Q: How can a nanobody grip a site where greasy side chains lie among charged and polar ones? The target is a KilA-N DNA-binding domain-containing protein from Spiribacter.

Target: MNPPGTALYRHRGVDVATLRQLDQWAAAPKGTAFRAFKRCQAGLVEERDFFVEPIDAPSDAAAAALIERLRADGRLYPSSHVAILLSRAACSRLQVMPGSDGR

Starting nanobody: EVQLQASGGGLVQPGGSLRLSCAASGIDLQKYRSSWYRQAPGKQREVVATINPSGQTGYQDSVEGRFTISRDMAKNTVYLQMNSLKPEDTAVYFCNAYVLDPDDGFYWGQGTQVTVSS

Predicted structure:
């Protein structure tokens, strides 16, 4: 299952999702998407495949607005210091598959 | 105990230069992402420059070409060289250091005041 288009966010002209969104789509515990990200990180290019925004100190006003929206939508874990924002292609490369209720 | 100590602020004339330092203890800055932020009175804190563990740098548009972030790993210190300073660069400047791991540290230094005026 691919994520619904309305569940993606826009950051610097790129459709992105958070690590928590990937965990939620996979019905997986916290940390599952992050471990997948760490395994793939050497093959990912920052500012193309993923973006990093400190949650309490976003890079600019657009990033700050995105962080507030992500928080309001429940897309960030409360313990996170940073938002890792993954392009659609990066999400596929992590191979974090959405869980399927009723399987 | 992890500490970041920012220093090097001061009063400078427009067009002048300052070099800020952020010395770390308790962590190896080579493994960390580091940024300089600034906050002017009545404004939100904003990122000025970032350097990642691989040494790649990024800058806010308003400072690109004038400011340079760098590291001296022998001194475990991150620098911000600020040239061609303008009155709008007046702010308290802060450094931080962090990793992407949600279970690892995110640290701030104390602010250092930069004032650019005639």

A: It has to cover the nonpolar surface without stranding charges away from water. Every structure and binding effect here is a computational prediction, with no experimental measurement behind it. Numbering is sequential along each chain, not by an antibody scheme. Each design changes the template, the best nanobody so far.

Q: In CDR3, L100 rests against target F37 and V52, and P102 against target F34. Would you expect L100→F with P102→G to help engagement?

A: No, they should hinder it greatly, and no reliable pose emerges. Added bulk or a floppier loop could be responsible.

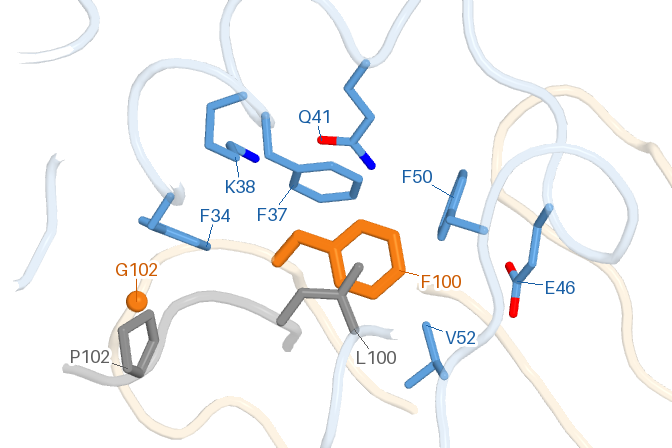
L100→F and P102→G near target F34, F37 and V52, with old side chains gray, new ones orange and target residues blue. Throughout, dashed lines are the polar contacts of just the one model drawn; the description keeps to bonds found in a majority of the models.

Q: Neighboring D101 also touches target F34. Assume L100→R and D101→E are introduced. Is binding predicted to drop?

A: Yes, sharply, with no dependable placement. Arginine brings charge to a greasy patch, though the longer glutamate may contribute.

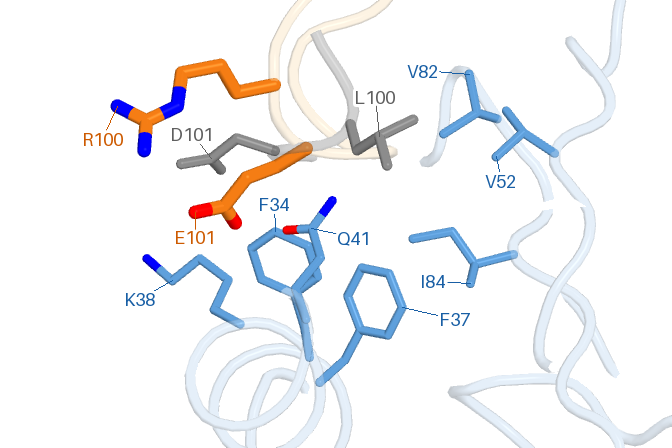
L100→R and D101→E, overlaid on the template's pose near target F34, F37 and V52.

Q: Q56 in CDR2 has no lasting target contact. Would Q56→T make a stronger or weaker candidate?

A: Stronger, the prediction says, and this becomes the template. Threonine makes no lasting contact either, so contacts don't explain the gain.

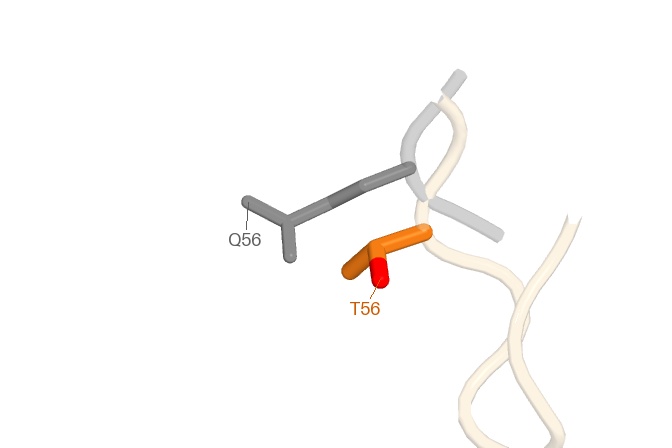
Q56→T, with no target residue close enough to draw.

Q: CDR2's N52 grazes target E46. Does N52→D, with L100→K at the target's F37 and V52, weaken the modelled interaction?

A: Yes, greatly, leaving the pose uncertain. Aspartate may repel target E46, and lysine may suit the nonpolar patch poorly.

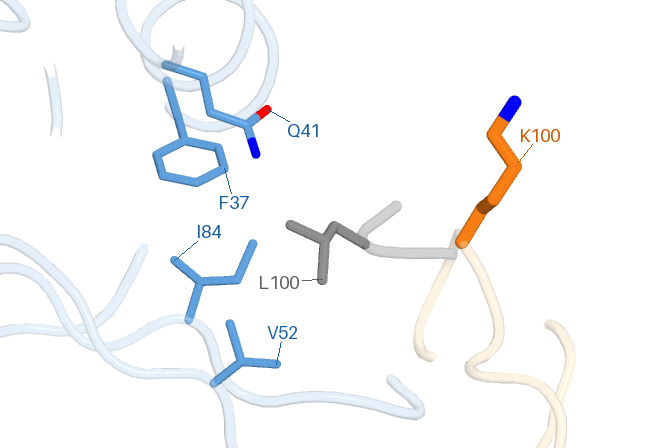
L100→K, overlaid on the template's pose near target F37 and V52.

Q: CDR3's Y98 lies against target V52, P54 and V82. Would you expect Y98→F to help?

A: No, it should hinder engagement badly, and the pose becomes unreliable. Only a hydroxyl is removed, and the contacts don't reveal why that matters.

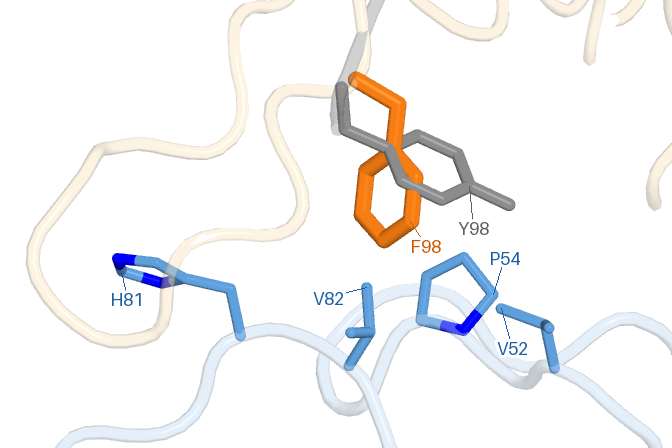
Y98→F, overlaid on the template's pose near target V52, P54 and V82.

Q: Assume L100→F alone, beside target F37 and V52. Is binding predicted to drop?

A: Yes, steeply, with no trustworthy pose. Being nonpolar is evidently not enough, and the ring may fit less well than branched leucine.

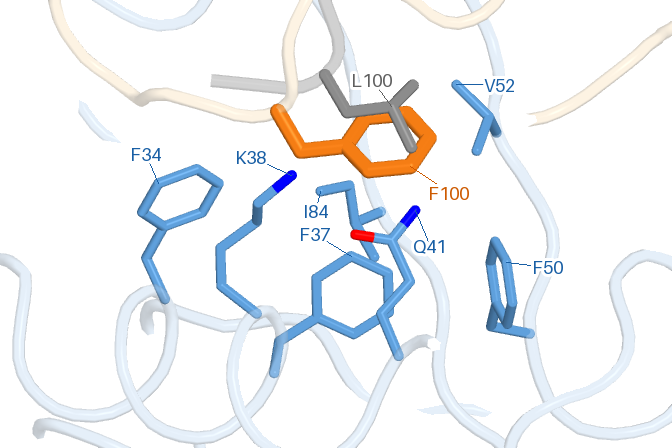
L100→F near target F34, F37 and V52.

Q: CDR2's G55 and G58 make no consistent target contact. Would G55→D with G58→R be a stronger or weaker candidate?

A: Stronger, as modelled, and both enter the template. R58 lies against target E47 and forms a salt bridge with it, while D55 finds no steady partner and Y98 leaves target V52. The charge pair is a plausible cause, but isn't isolated.

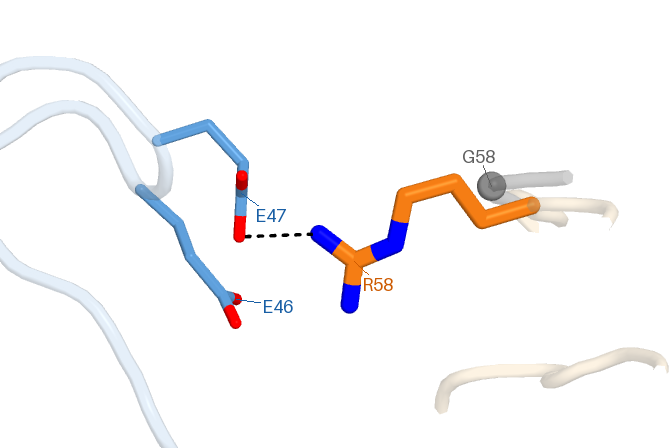
G58→R near target E46 and E47.

Q: In CDR3, D104 brushes target H81, and G105 has no lasting contact. Does D104→G with G105→P weaken the predicted interaction?

A: No, it tightens, and the template takes both. G104's backbone hydrogen-bonds to target H81. P105 stays clear, while P102 shifts from target S80 and V82 to L19 and I84. Flexible glycine beside rigid proline may reshape the turn favorably.

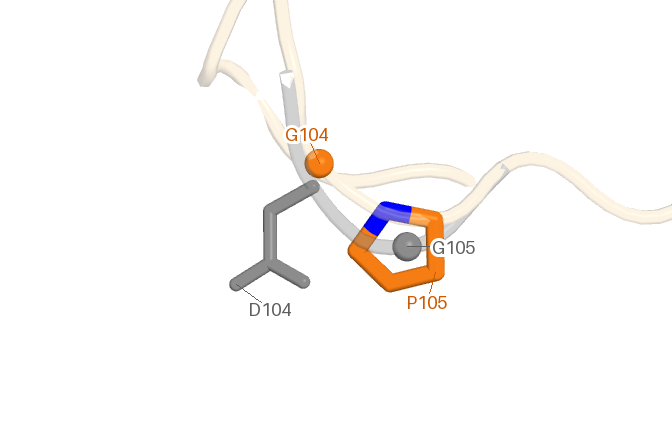
D104→G and G105→P, with no target residue close enough to draw.

Q: CDR3's D103 forms a salt bridge with target K30 and a hydrogen bond with target S79. Would you expect D103→P to help?

A: No, it should hinder engagement severely, and no convincing pose remains. Proline's side chain can make neither bond, and may also strain the turn.

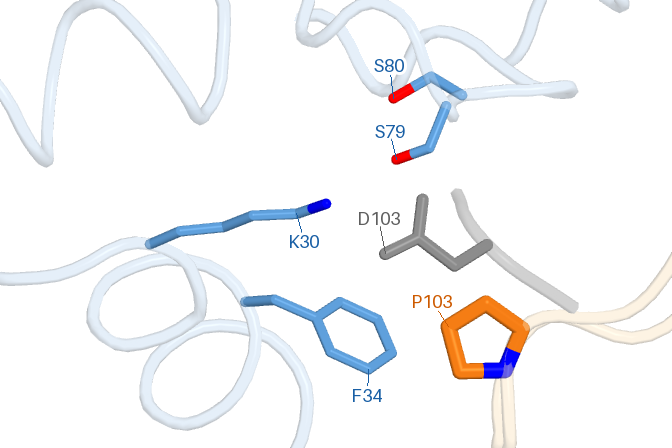
D103→P, overlaid on the template's pose near target K30 and S79.

Q: CDR3's F106 covers target P54, H81 and V82. Assume F106→L accompanies D103→P. Is binding predicted to drop?

A: Yes, heavily, again without a reliable pose. D103→P does that alone, so this says little about leucine.

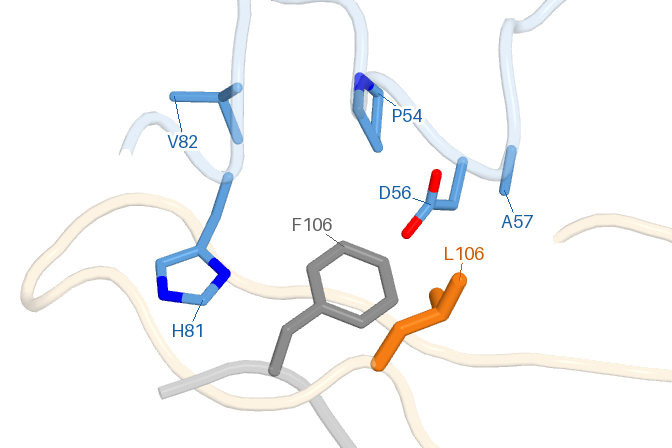
F106→L near target P54, H81 and V82.

Q: L100 now rests on target V52. Would L100→P be a stronger or weaker candidate?

A: Weaker, by prediction. Proline still meets target V52, but P102 loses target L19 and G104 loses its bond to target H81. A constrained backbone probably displaces the loop's tip.

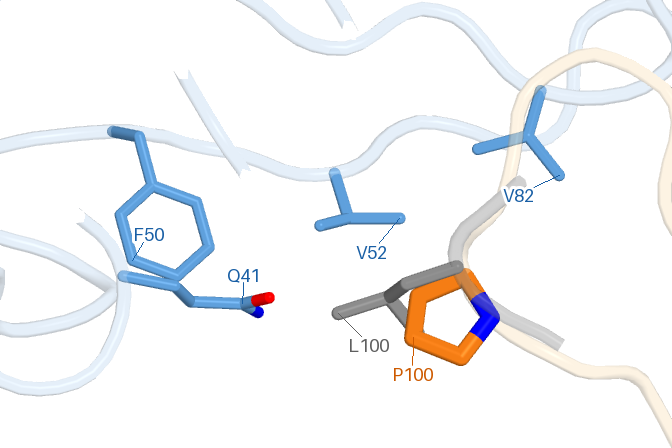
L100→P near target F50, V52 and V82.

Q: G104 bonds through its backbone to target H81. Does G104→K weaken the modelled interaction?

A: Yes, greatly. Lysine only skims target H81. L100 gains target F50, but Y98 loses target P54 and P102 loses target I84. The turn may need a backbone shape that glycine adopts most easily.

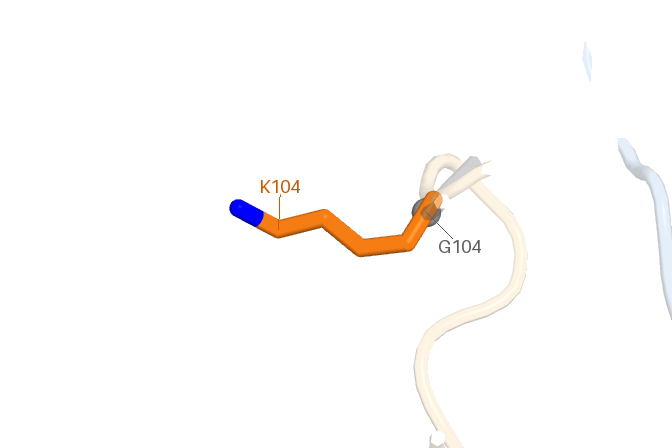
G104→K, with no target residue close enough to draw.

Q: Y32 in CDR1 has no steady target contact. Would you expect Y32→P to help?

A: No, it should hinder engagement. P32 also stays clear, and L100 even gains target F37, F50 and I84, so contacts don't account for the loss.

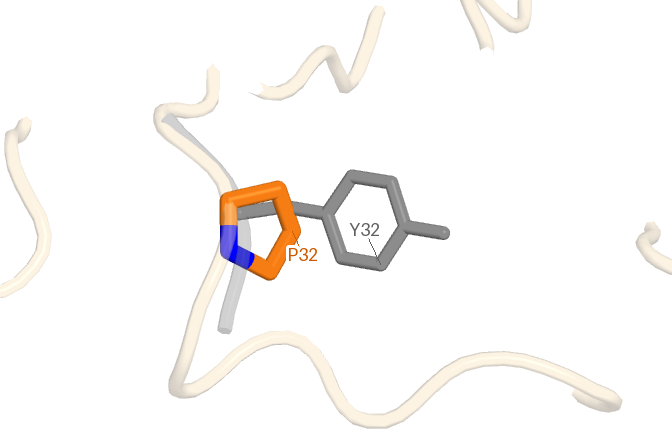
Y32→P, with no target residue close enough to draw.

Q: CDR3's V99 grazes target V82. Assume V99→D joins L100→P, at target V52. Is binding predicted to drop?

A: Yes, sharply. D99 still grazes target V82, P100 only brushes target F34, V52, V82 and I84, and G104's hydrogen bond disappears. The loss exceeds that of L100→P alone, suggesting a further cost from aspartate.

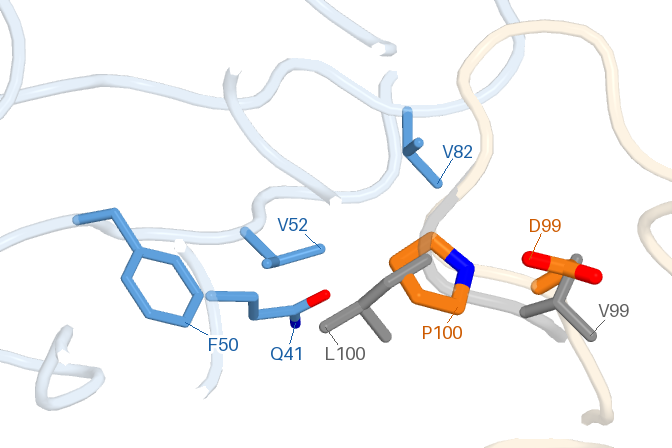
V99→D and L100→P near target V52 and V82.

Q: Would L100→P with D103→P, replacing the residues that meet target V52, K30 and S79, be a stronger or weaker candidate?

A: Far weaker, the prediction suggests. The nanobody docks differently, with P100 against target E46 and P103 against target F37, F50 and V52. These contacts apparently cannot replace the original polar anchor and loop shape.

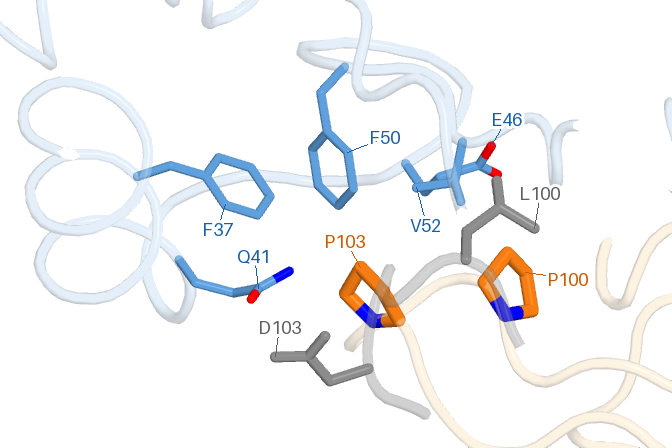
L100→P and D103→P near target F37, E46, F50 and V52, with the template overlaid on the new pose.

Q: Y98 touches target P54 and V82. P102 nestles against target L19, F34 and I84, with a backbone-to-backbone hydrogen bond to target H81. Does Y98→W with P102→N weaken the predicted interaction?

A: Yes, greatly. W98 adds target V52, and L100 adds target F37 and I84. N102 keeps the backbone bond and hydrogen-bonds to target S80, but gives up proline's nonpolar contacts. G104's bond goes, and F106 leaves target H81 and V82. Losing proline's fit may be the cause, though it isn't isolated.

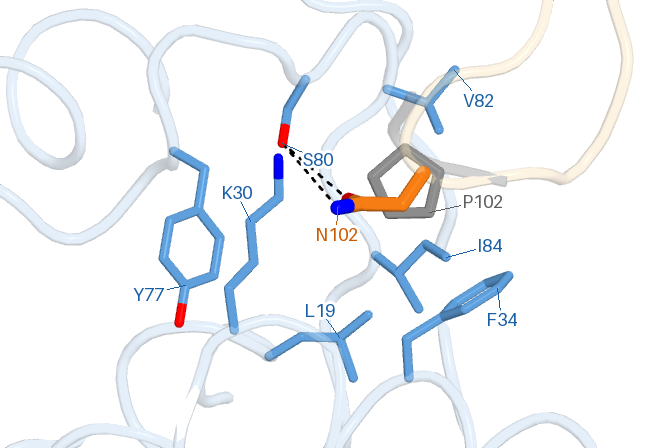
P102→N near target L19, F34, S80 and I84.

Q: R58 pairs with target E47 but sits near the like-charged target R12. Would you expect R58→S to help, together with Y98→W over target P54 and V82?

A: No, predicted engagement seems about unchanged, and the template stays. S58 has no steady contact, W98 adds target V52, L100 gains target F37, F50 and I84, and P102 loses target L19. The changes may each be neutral or may cancel. Tryptophan's tolerance here points toward P102→N in the previous loss.

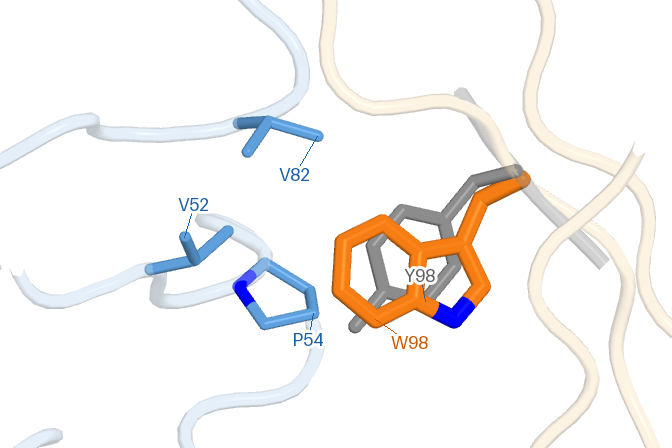
Y98→W near target V52, P54 and V82.

Q: Which design is best overall?

A: The one carrying G55→D, Q56→T, G58→R, D104→G and G105→P. It is predicted to be far better than the start, with a confidently modelled interface.

Final nanobody: EVQLQASGGGLVQPGGSLRLSCAASGIDLQKYRSSWYRQAPGKQREVVATINPSDTTRYQDSVEGRFTISRDMAKNTVYLQMNSLKPEDTAVYFCNAYVLDPDGPFYWGQGTQVTVSS

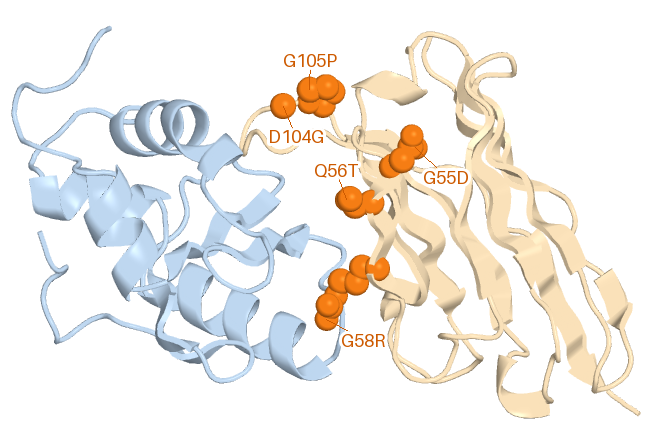
The final complex, with the target pale blue, the nanobody pale orange and side chains that differ from the start as orange spheres.

Q: What does this target want from a binder?

A: The predictions favor a CDR3 that lays nonpolar side chains across the site: Y98 on target P54 and V82, L100 on target V52, P102 on target L19, F34 and I84, and F106 on target P54, H81 and V82. Tryptophan may serve at binder position 98. They also favor acidic D103 facing target K30 and S79, and a G104–P105 turn that offers backbone to target H81.

Around that core, binder R33 pairs with target E46, and R58 with target E47, although R58 may be replaceable. Framework Y37 and W108 meet target A57, and V47 meets target S59, all untested by changes.

The predictions disfavor phenylalanine at binder positions 98 or 100, proline at 32, 100 or 103, and lysine at 104. Charge at 99 or 100 and loss of P102 also look unfavorable, but only on evidence from paired changes.